# Minibinder mutations at the interface with a Natronoarchaeum DUF7344 domain-containing protein

The target is a DUF7344 domain-containing protein from Natronoarchaeum.

Target sequence: MRSRENYATDAVFECLAESARRAVIEVLCDRTTATLDELADAVAEQGDTRGGPADRLVPELHHRHLPKLADAGLVEYDAEGGVVEATERTRAADVVAQSVEQCSLLSPDVDATGGEPVHLD

Starting binder sequence: SPPYYRLPLSEEQIEMFSPFLPSEDVLALLYEPGGRYVALVTRAEKSGRYRVRILDPNGRLLQAETLPPSDDEDEILRQAEEVLEEFERENQ

Here is the predicted structure of the unmutated complex.
Amino acid sequence: MRSRENYATDAVFECLAESARRAVIEVLCDRTTATLDELADAVAEQGDTRGGPADRLVPELHHRHLPKLADAGLVEYDAEGGVVEATERTRAADVVAQSVEQCSLLSPDVDATGGEPVHLD
Amino acid sequence: SPPYYRLPLSEEQIEMFSPFLPSEDVLALLYEPGGRYVALVTRAEKSGRYRVRILDPNGRLLQAETLPPSDDEDEILRQAEEVLEEFERENQ
């Protein structure tokens, strides 16, 4: 079991900065396990703007995104086997990202009953 | 100026922050409707000091600071609101 000192305190927020990494987290919340190729296909399918065709995304996932996610404990990546697995932190990261995004969806021009904000007096 | 809001977080949502904020407790997510940024306010268990992290809508950390000490949570939230307001103003 890794100690907490093996993960930087704010590492999750850095991981969430890239749409491809957020997409990886979402896919693994749904599938728990995926091959690198399956993951690239699924991430590409979520949007053409997420890094282009799936075959170009594979090197970026392998060299940059999956290592960064693994360093933060958000995935386990067996690079030799080409398999990516969710960890206990994967769903937590997805919920954190959705909670933050929820704030940006509450606009004064949209139905004001979205969420139940409490005014700060 | 427009009012600031505190997003109502369920106990389950708050628990999901815990793995990423070791030894800190979430107090609030603050935002301005129509704003570009969010303030995550936490309290460190050991020191009791409050921190504010300014995030973009995707959760990217843009700025963090420790707030002056106070035993009054309402004062802490006002201080955090001021940090967010200044960040919003500077980054329009």

All structures and binding outcomes here are computed predictions, and none has been tested experimentally.

## The binder's first strand and nearby contacts

Trial 1 mutates the binder's Pro3 to Val, which is predicted to benefit binding. Neither residue makes a steady contact with the target at this stage. Elsewhere, a backbone hydrogen bond forms between binder Gly34 and target Leu106, while one between binder Pro57 and target Glu101 disappears. Valine generally suits a strand better than proline, which may help here, but the contacts offer no clear explanation. Val3 is carried forward.

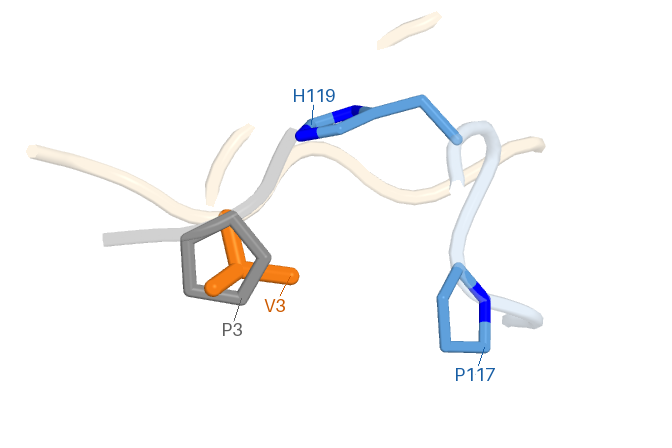
Pro3 to Val near target Pro117 and His119, with the old side chain gray, the new one orange and the target's residues blue. Only one of the repeated predictions is pictured each time, with dashes for its possible hydrogen bonds; the text goes by what most predictions agree on, which may be fewer bonds.

Trial 2 combines Arg6 to Lys with Leu29 to Asp, after which the target is expected to be bound far more weakly than by the best design so far. The complex can no longer be modelled reliably. Arg6, in the binder's first strand, hydrogen-bonds to target Glu116 through the backbone, which lysine could in principle also do. Leu29, in the second strand, rests against target Ser99 and Cys103, where aspartate would put a charge into a largely nonpolar contact. That is a plausible cause, although the mutations are not tested separately.

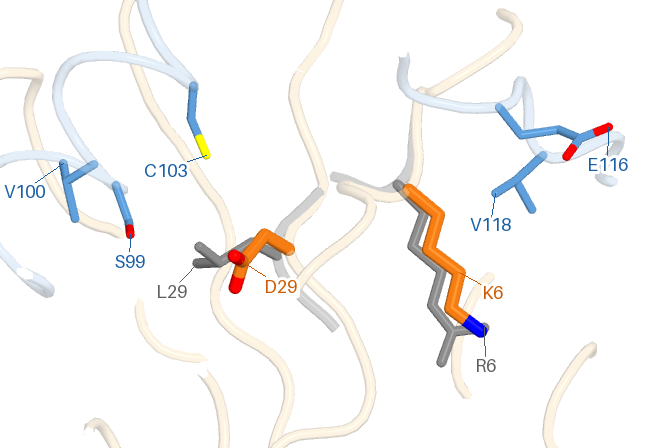
Arg6 to Lys and Leu29 to Asp, with target Ser99, Val100, Cys103, Glu116 and Val118.

In trial 3, the Gln13 to Tyr variant is predicted to bind far less tightly than the best design so far. Gln13, in the binder's first helix, lies against target Val95 and hydrogen-bonds to target Ser99. With tyrosine, no dependable binding arrangement emerges. The rigid ring is probably too bulky to reproduce the fit of a slender, flexible amide against this target helix.

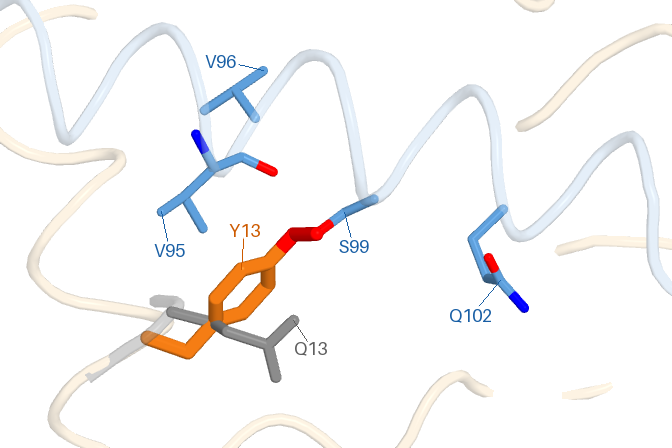
Gln13 to Tyr, with target Val95, Val96, Ser99 and Gln102.

With Arg6 to Asn and Asn58 to Ile installed in trial 4, the design is expected to be a far inferior binder. Its placement on the target becomes uncertain. Binder Asn58 is a loop residue that contacts and hydrogen-bonds to target Arg22, and isoleucine has no polar side-chain group to offer that arginine. Asparagine at position 6 may also favor the strand less than arginine does. Both replacements of Arg6 come with a second mutation, so its own importance remains unresolved.

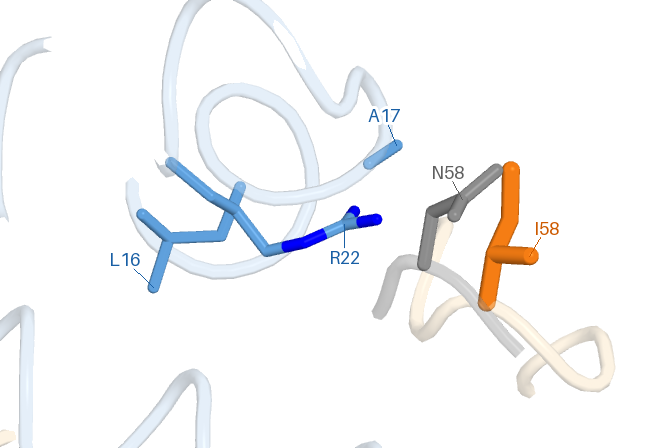
Asn58 to Ile, with target Leu16, Ala17 and Arg22.

## The loop and side chains facing the target's helices

In the Arg60 to Lys variant of trial 5, the binder's modelled hold on the target is essentially unchanged. Both residues lie against target Ala17 from the binder's loop. Lysine preserves the positive charge and the long aliphatic stem, which seem sufficient here. The best design so far retains Arg60.

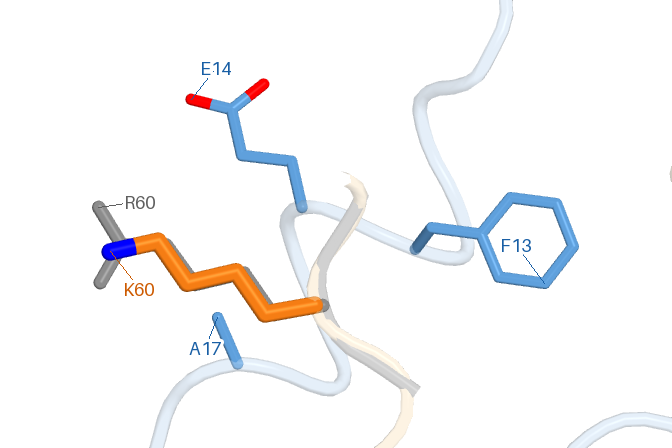
Arg60 to Lys, with target Phe13, Glu14 and Ala17.

Trial 6 applies Pro33 to Tyr and Gly59 to Leu, a pair predicted to be detrimental to binding. Locally, both add contacts. Binder Tyr33 keeps the proline's contact with target Pro108, hydrogen-bonds to its backbone and also reaches target Ser107. Where binder Gly59 only grazes target Phe13, Leu16 and Val100, leucine presses against them and against Ala97. The backbone of binder Asn58 also gains a hydrogen bond to target Arg22.

However, binder Gln13 and Phe17 lose their interactions with target Ser99, and binder Tyr5 loses target Gly115. The added bulk may shift the binder and loosen the interface elsewhere, though neither mutation can be singled out.

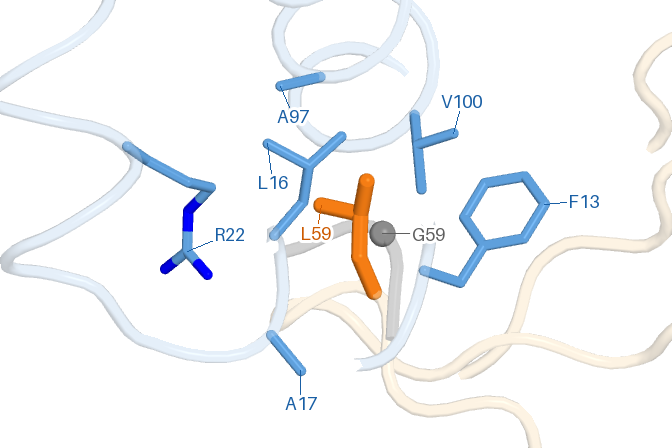
Gly59 to Leu, with target Phe13, Leu16, Ala17, Arg22, Ala97 and Val100.

Following Phe20 to Tyr and Glu81 to Gln in trial 7, the target is predicted to be bound far worse than by the best design so far. The variant has no trustworthy bound model. Phe20, in the binder's first helix, occupies a mostly hydrophobic pocket formed by target Val12, Leu74, Arg89, Ala92, Ala93 and Val96, where an added hydroxyl could be crowded or left without a partner. Glu81, in the second helix, contacts and hydrogen-bonds to target His119, which glutamine could in principle also do. Chemistry thus points toward position 20, without isolating it.

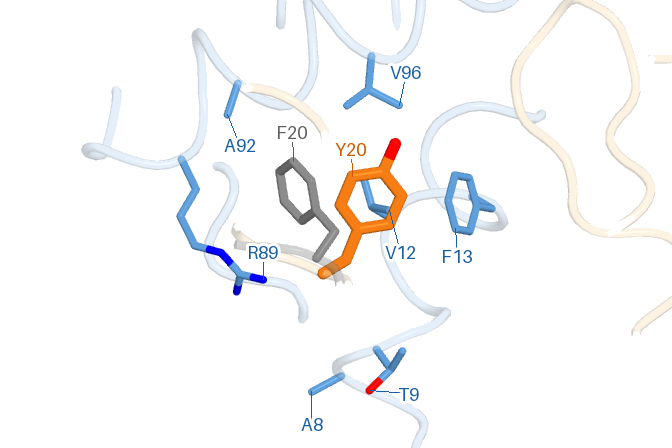
Phe20 to Tyr, with the variant laid onto the earlier design's pose, near target Val12, Phe13, Arg89, Ala92 and Val96.

The Tyr31 to Ser variant of trial 8 is computed to bind more tightly than the best design so far. Tyr31, in the binder's second strand, lies against target Cys103 and Leu106. Serine gives up Leu106 but stays against Cys103 and hydrogen-bonds to its backbone. Binder Tyr5 now reaches target Leu106 and Ser107, and binder Leu7 also meets Leu106. In exchange, Tyr5 leaves target Gly115 and Glu116, and the backbone bond between binder Gly34 and Leu106 is lost.

Removing the ring appears to let the end of the target's helix settle against neighboring binder residues, while the small hydroxyl satisfies its backbone. Ser31 is carried forward.

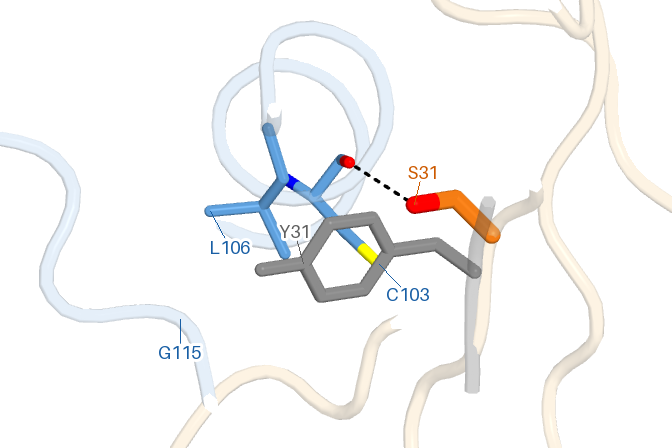
Tyr31 to Ser, with target Cys103, Leu106 and Gly115.

With Gly59 to Ser and Glu88 to Asp installed in trial 9, the design is predicted to be a superior binder. Binder Ser59 turns glycine's marginal approach into a steady contact with target Leu16. Position 88, in the binder's second helix, has no steady target contact as either residue. Together with trial 6, this suggests that position 59 has room for a little more bulk, though perhaps not for leucine. An indirect effect of Asp88 cannot be excluded, and both mutations are carried forward.

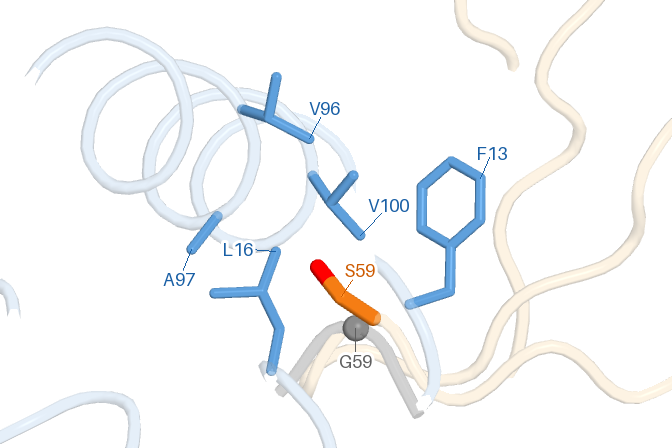
Gly59 to Ser, with target Phe13, Leu16, Val96, Ala97 and Val100.

## The binder's sheet and adjoining loops

In the Asp56 to Glu and Glu65 to Asp variant of trial 10, the predicted hold on the target is about the same. Binder loop position 56 only brushes target Val100 in either form. In the fifth strand, Glu65 forms a salt bridge with target Arg2, whereas Asp65 contacts both Arg2 and Arg4 and bridges to the latter. Binder Asn58 loses its interactions with target Arg22. One salt bridge seems to stand in for the other, and the pair is not adopted.

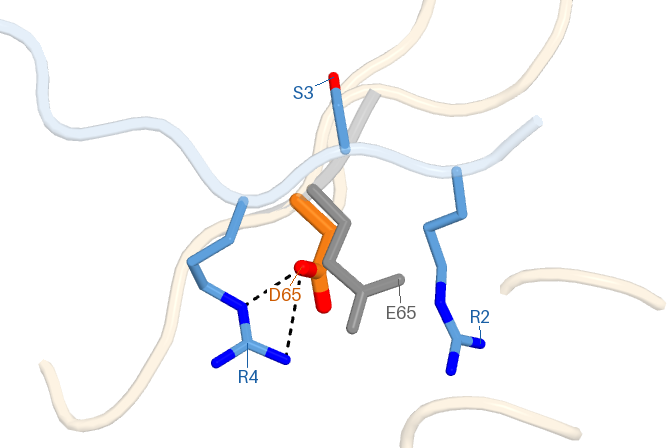
Glu65 to Asp, with target Arg2, Ser3 and Arg4.

Applied to the binder in trial 11, Leu55 to Tyr is predicted to be highly detrimental to binding. Leu55, in the fourth strand, sits against target Phe13 and Val100, and with tyrosine the binding mode can no longer be predicted with confidence. A longer, rigid side chain with a polar tip probably cannot fit this close hydrophobic contact.

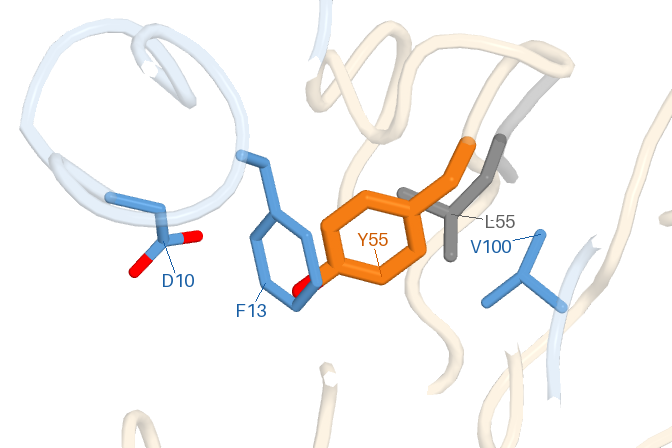
Leu55 to Tyr, with the variant laid onto the earlier design's pose, near target Asp10, Phe13 and Val100.

Following Pro68 to Ser in trial 12, the target is expected to be bound about as well as by the best design so far. The binder's loop proline touches target Arg2, while serine has no lasting contact. This interaction at the target's terminus apparently contributes little. Pro68 stays.

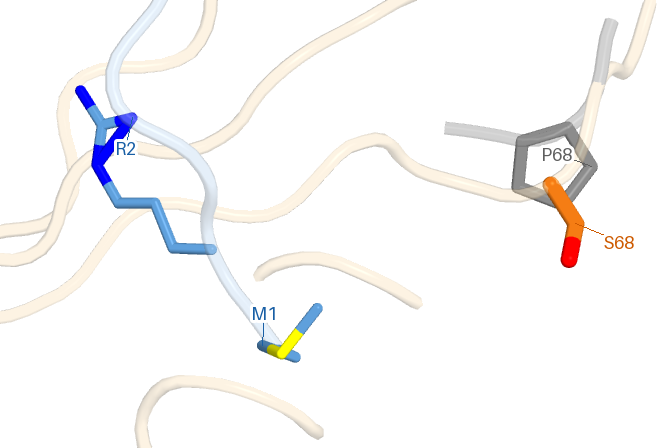
Pro68 to Ser, with target Met1 and Arg2.

The trial 13 variant, carrying Tyr5 to Phe and Arg60 to Gln, is predicted to bind much less tightly than the best design so far. Tyr5, in the binder's first strand, lies against target Leu106, Ser107, Pro108 and Pro117, but phenylalanine holds none of these steadily. Binder Gln60 preserves the contact with target Ala17. Binder Leu7 loses target Leu106, and binder Gln13 loses its hydrogen bond to target Ser99. New contacts, from binder Leu21 to target Thr9 and from binder Arg53 to target Phe13, do not compensate.

The pattern suggests that the tyrosine hydroxyl helps seat the ring against the target's loop, although the loss of charge at position 60 may also matter.

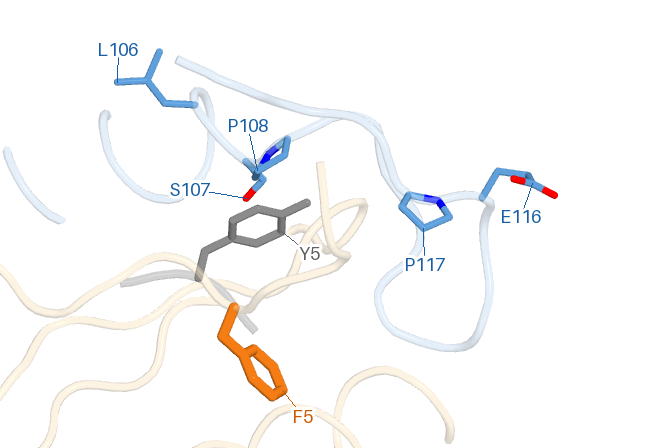
Tyr5 to Phe, with target Leu106, Ser107, Pro108, Glu116 and Pro117.

With Tyr5 to Leu and Arg60 to Met installed in trial 14, the design is expected to be a much poorer binder. No reliable complex is obtained. Leucine lacks both the hydroxyl and the flat ring that binder Tyr5 presents to the target's prolines, and methionine removes the charge beside target Ala17. Since trial 13 alters the same positions, the results fit a need for tyrosine at 5, a positive charge at 60, or both.

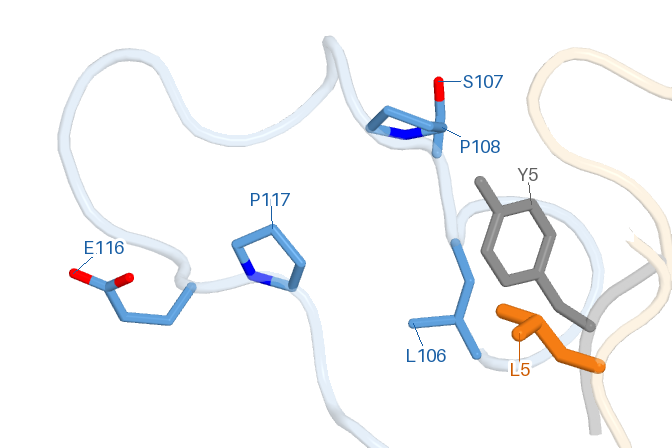
Tyr5 to Leu, with target Leu106, Ser107, Pro108, Glu116 and Pro117.

## Contacts with the target's termini

In the Gln63 to Arg variant of trial 15, the computed hold on the target is largely unchanged. Gln63, in the binder's fifth strand, contacts and hydrogen-bonds to target Arg4, whereas arginine places a like charge beside it. The contacts do not explain the lack of a penalty, though solvent may screen the repulsion. Gln63 is retained.

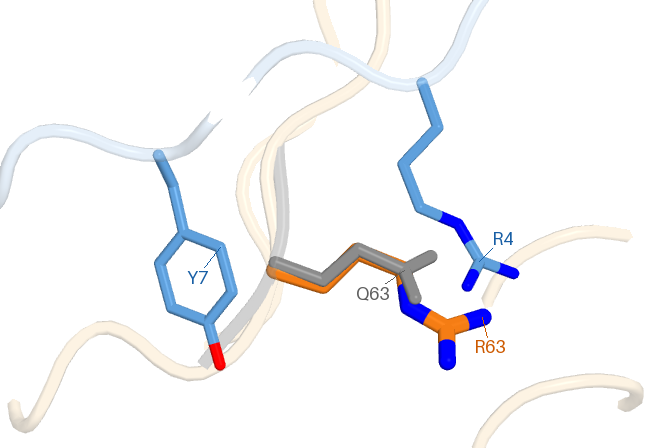
Gln63 to Arg, with target Arg4 and Tyr7.

Trial 16 introduces Thr66 to Met, which is predicted to be neutral for binding. Thr66, in the same binder strand, only skims target Arg2, and methionine finds no steady partner. There seems to be little to gain or lose here, and threonine stays.

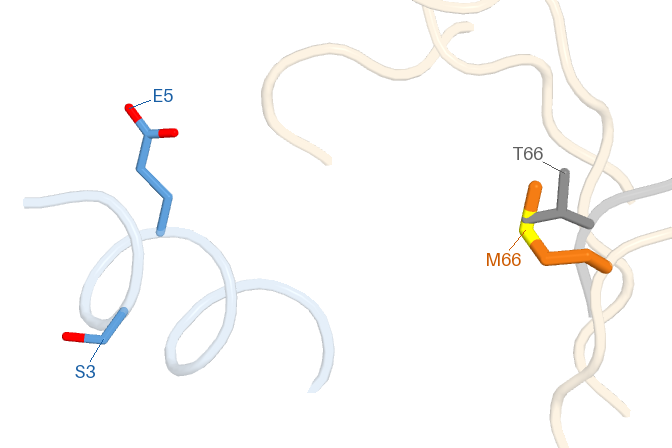
Thr66 to Met, with target Ser3 and Glu5.

Following Glu81 to Asp in trial 17, the target is predicted to be bound about as well as by the best design so far. Binder Glu81 now lies against target Leu120, a contact that the shorter aspartate does not maintain. The mutation is not adopted. Its neutrality is consistent with Phe20 to Tyr causing the loss in trial 7, although the replacement and the background differ.

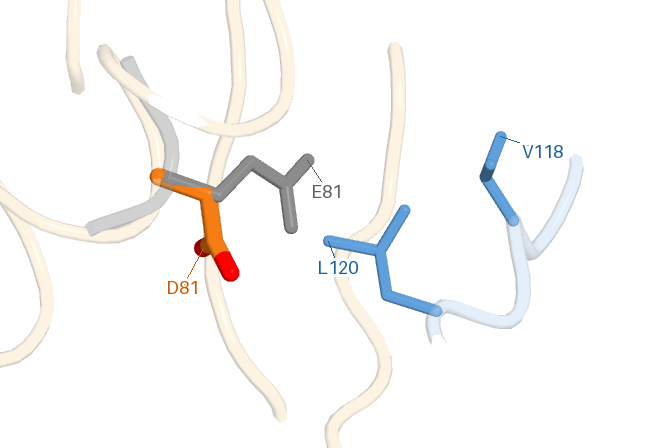
Glu81 to Asp, with target Val118 and Leu120.

## The interface as a whole

The best design overall is that of trial 9, carrying Pro3 to Val, Tyr31 to Ser, Gly59 to Ser and Glu88 to Asp. It is predicted to bind far better than the starting design, and its interface is modelled with confidence.

Final binder sequence: SPVYYRLPLSEEQIEMFSPFLPSEDVLALLSEPGGRYVALVTRAEKSGRYRVRILDPNSRLLQAETLPPSDDEDEILRQAEEVLEEFDRENQ

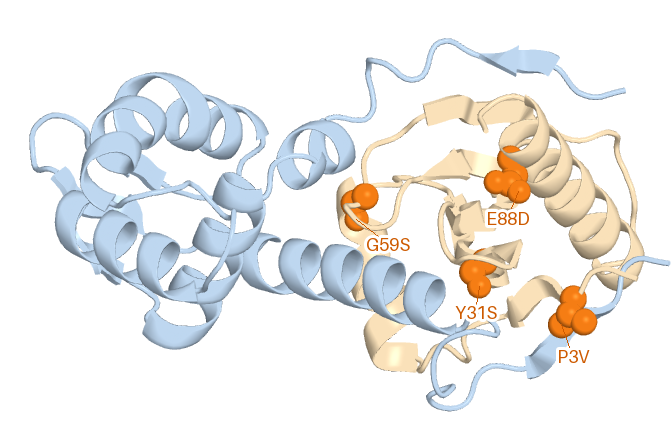
The final complex, with the target pale blue, the binder pale orange and the side chains that differ from the start as orange spheres.

The predictions favor a close, mostly nonpolar fit against the target's helices. Binder Phe20 fills the pocket around target Val12, Leu74 and Val96, Leu55 meets target Phe13 and Val100, and Leu29 covers target Ser99 and Cys103. Alongside them, binder Gln13 supplies a slender hydrogen-bonding partner for Ser99. Small polar residues are favored at binder position 31, beside the backbone of target Cys103, and probably at 59, beside target Leu16.

The binder's first strand pairs with the target's C-terminal strand through backbone bonds from Tyr4 to target Val118 and from Arg6 to target Glu116. In the final model, binder Val3 rests against target Pro117 and His119, and binder Tyr5 spans target Leu106, Ser107, Pro108 and Pro117. Tyrosine at 5 and a positive residue at 60 are the safer choices. Binder positions 63, 66, 68 and 81 tolerate the replacements tried, and an acid of either length appears to serve at 65.

The clearest changes to avoid are tyrosines at binder positions 13 and 55. Paired mutations also argue, less directly, against a charge at 29, a hydroxyl on the ring at 20, added bulk at 33 and 59 together, and replacing Arg6 or Asn58. Across these predictions, side chains that fit the available space are favored over those that merely add contacts.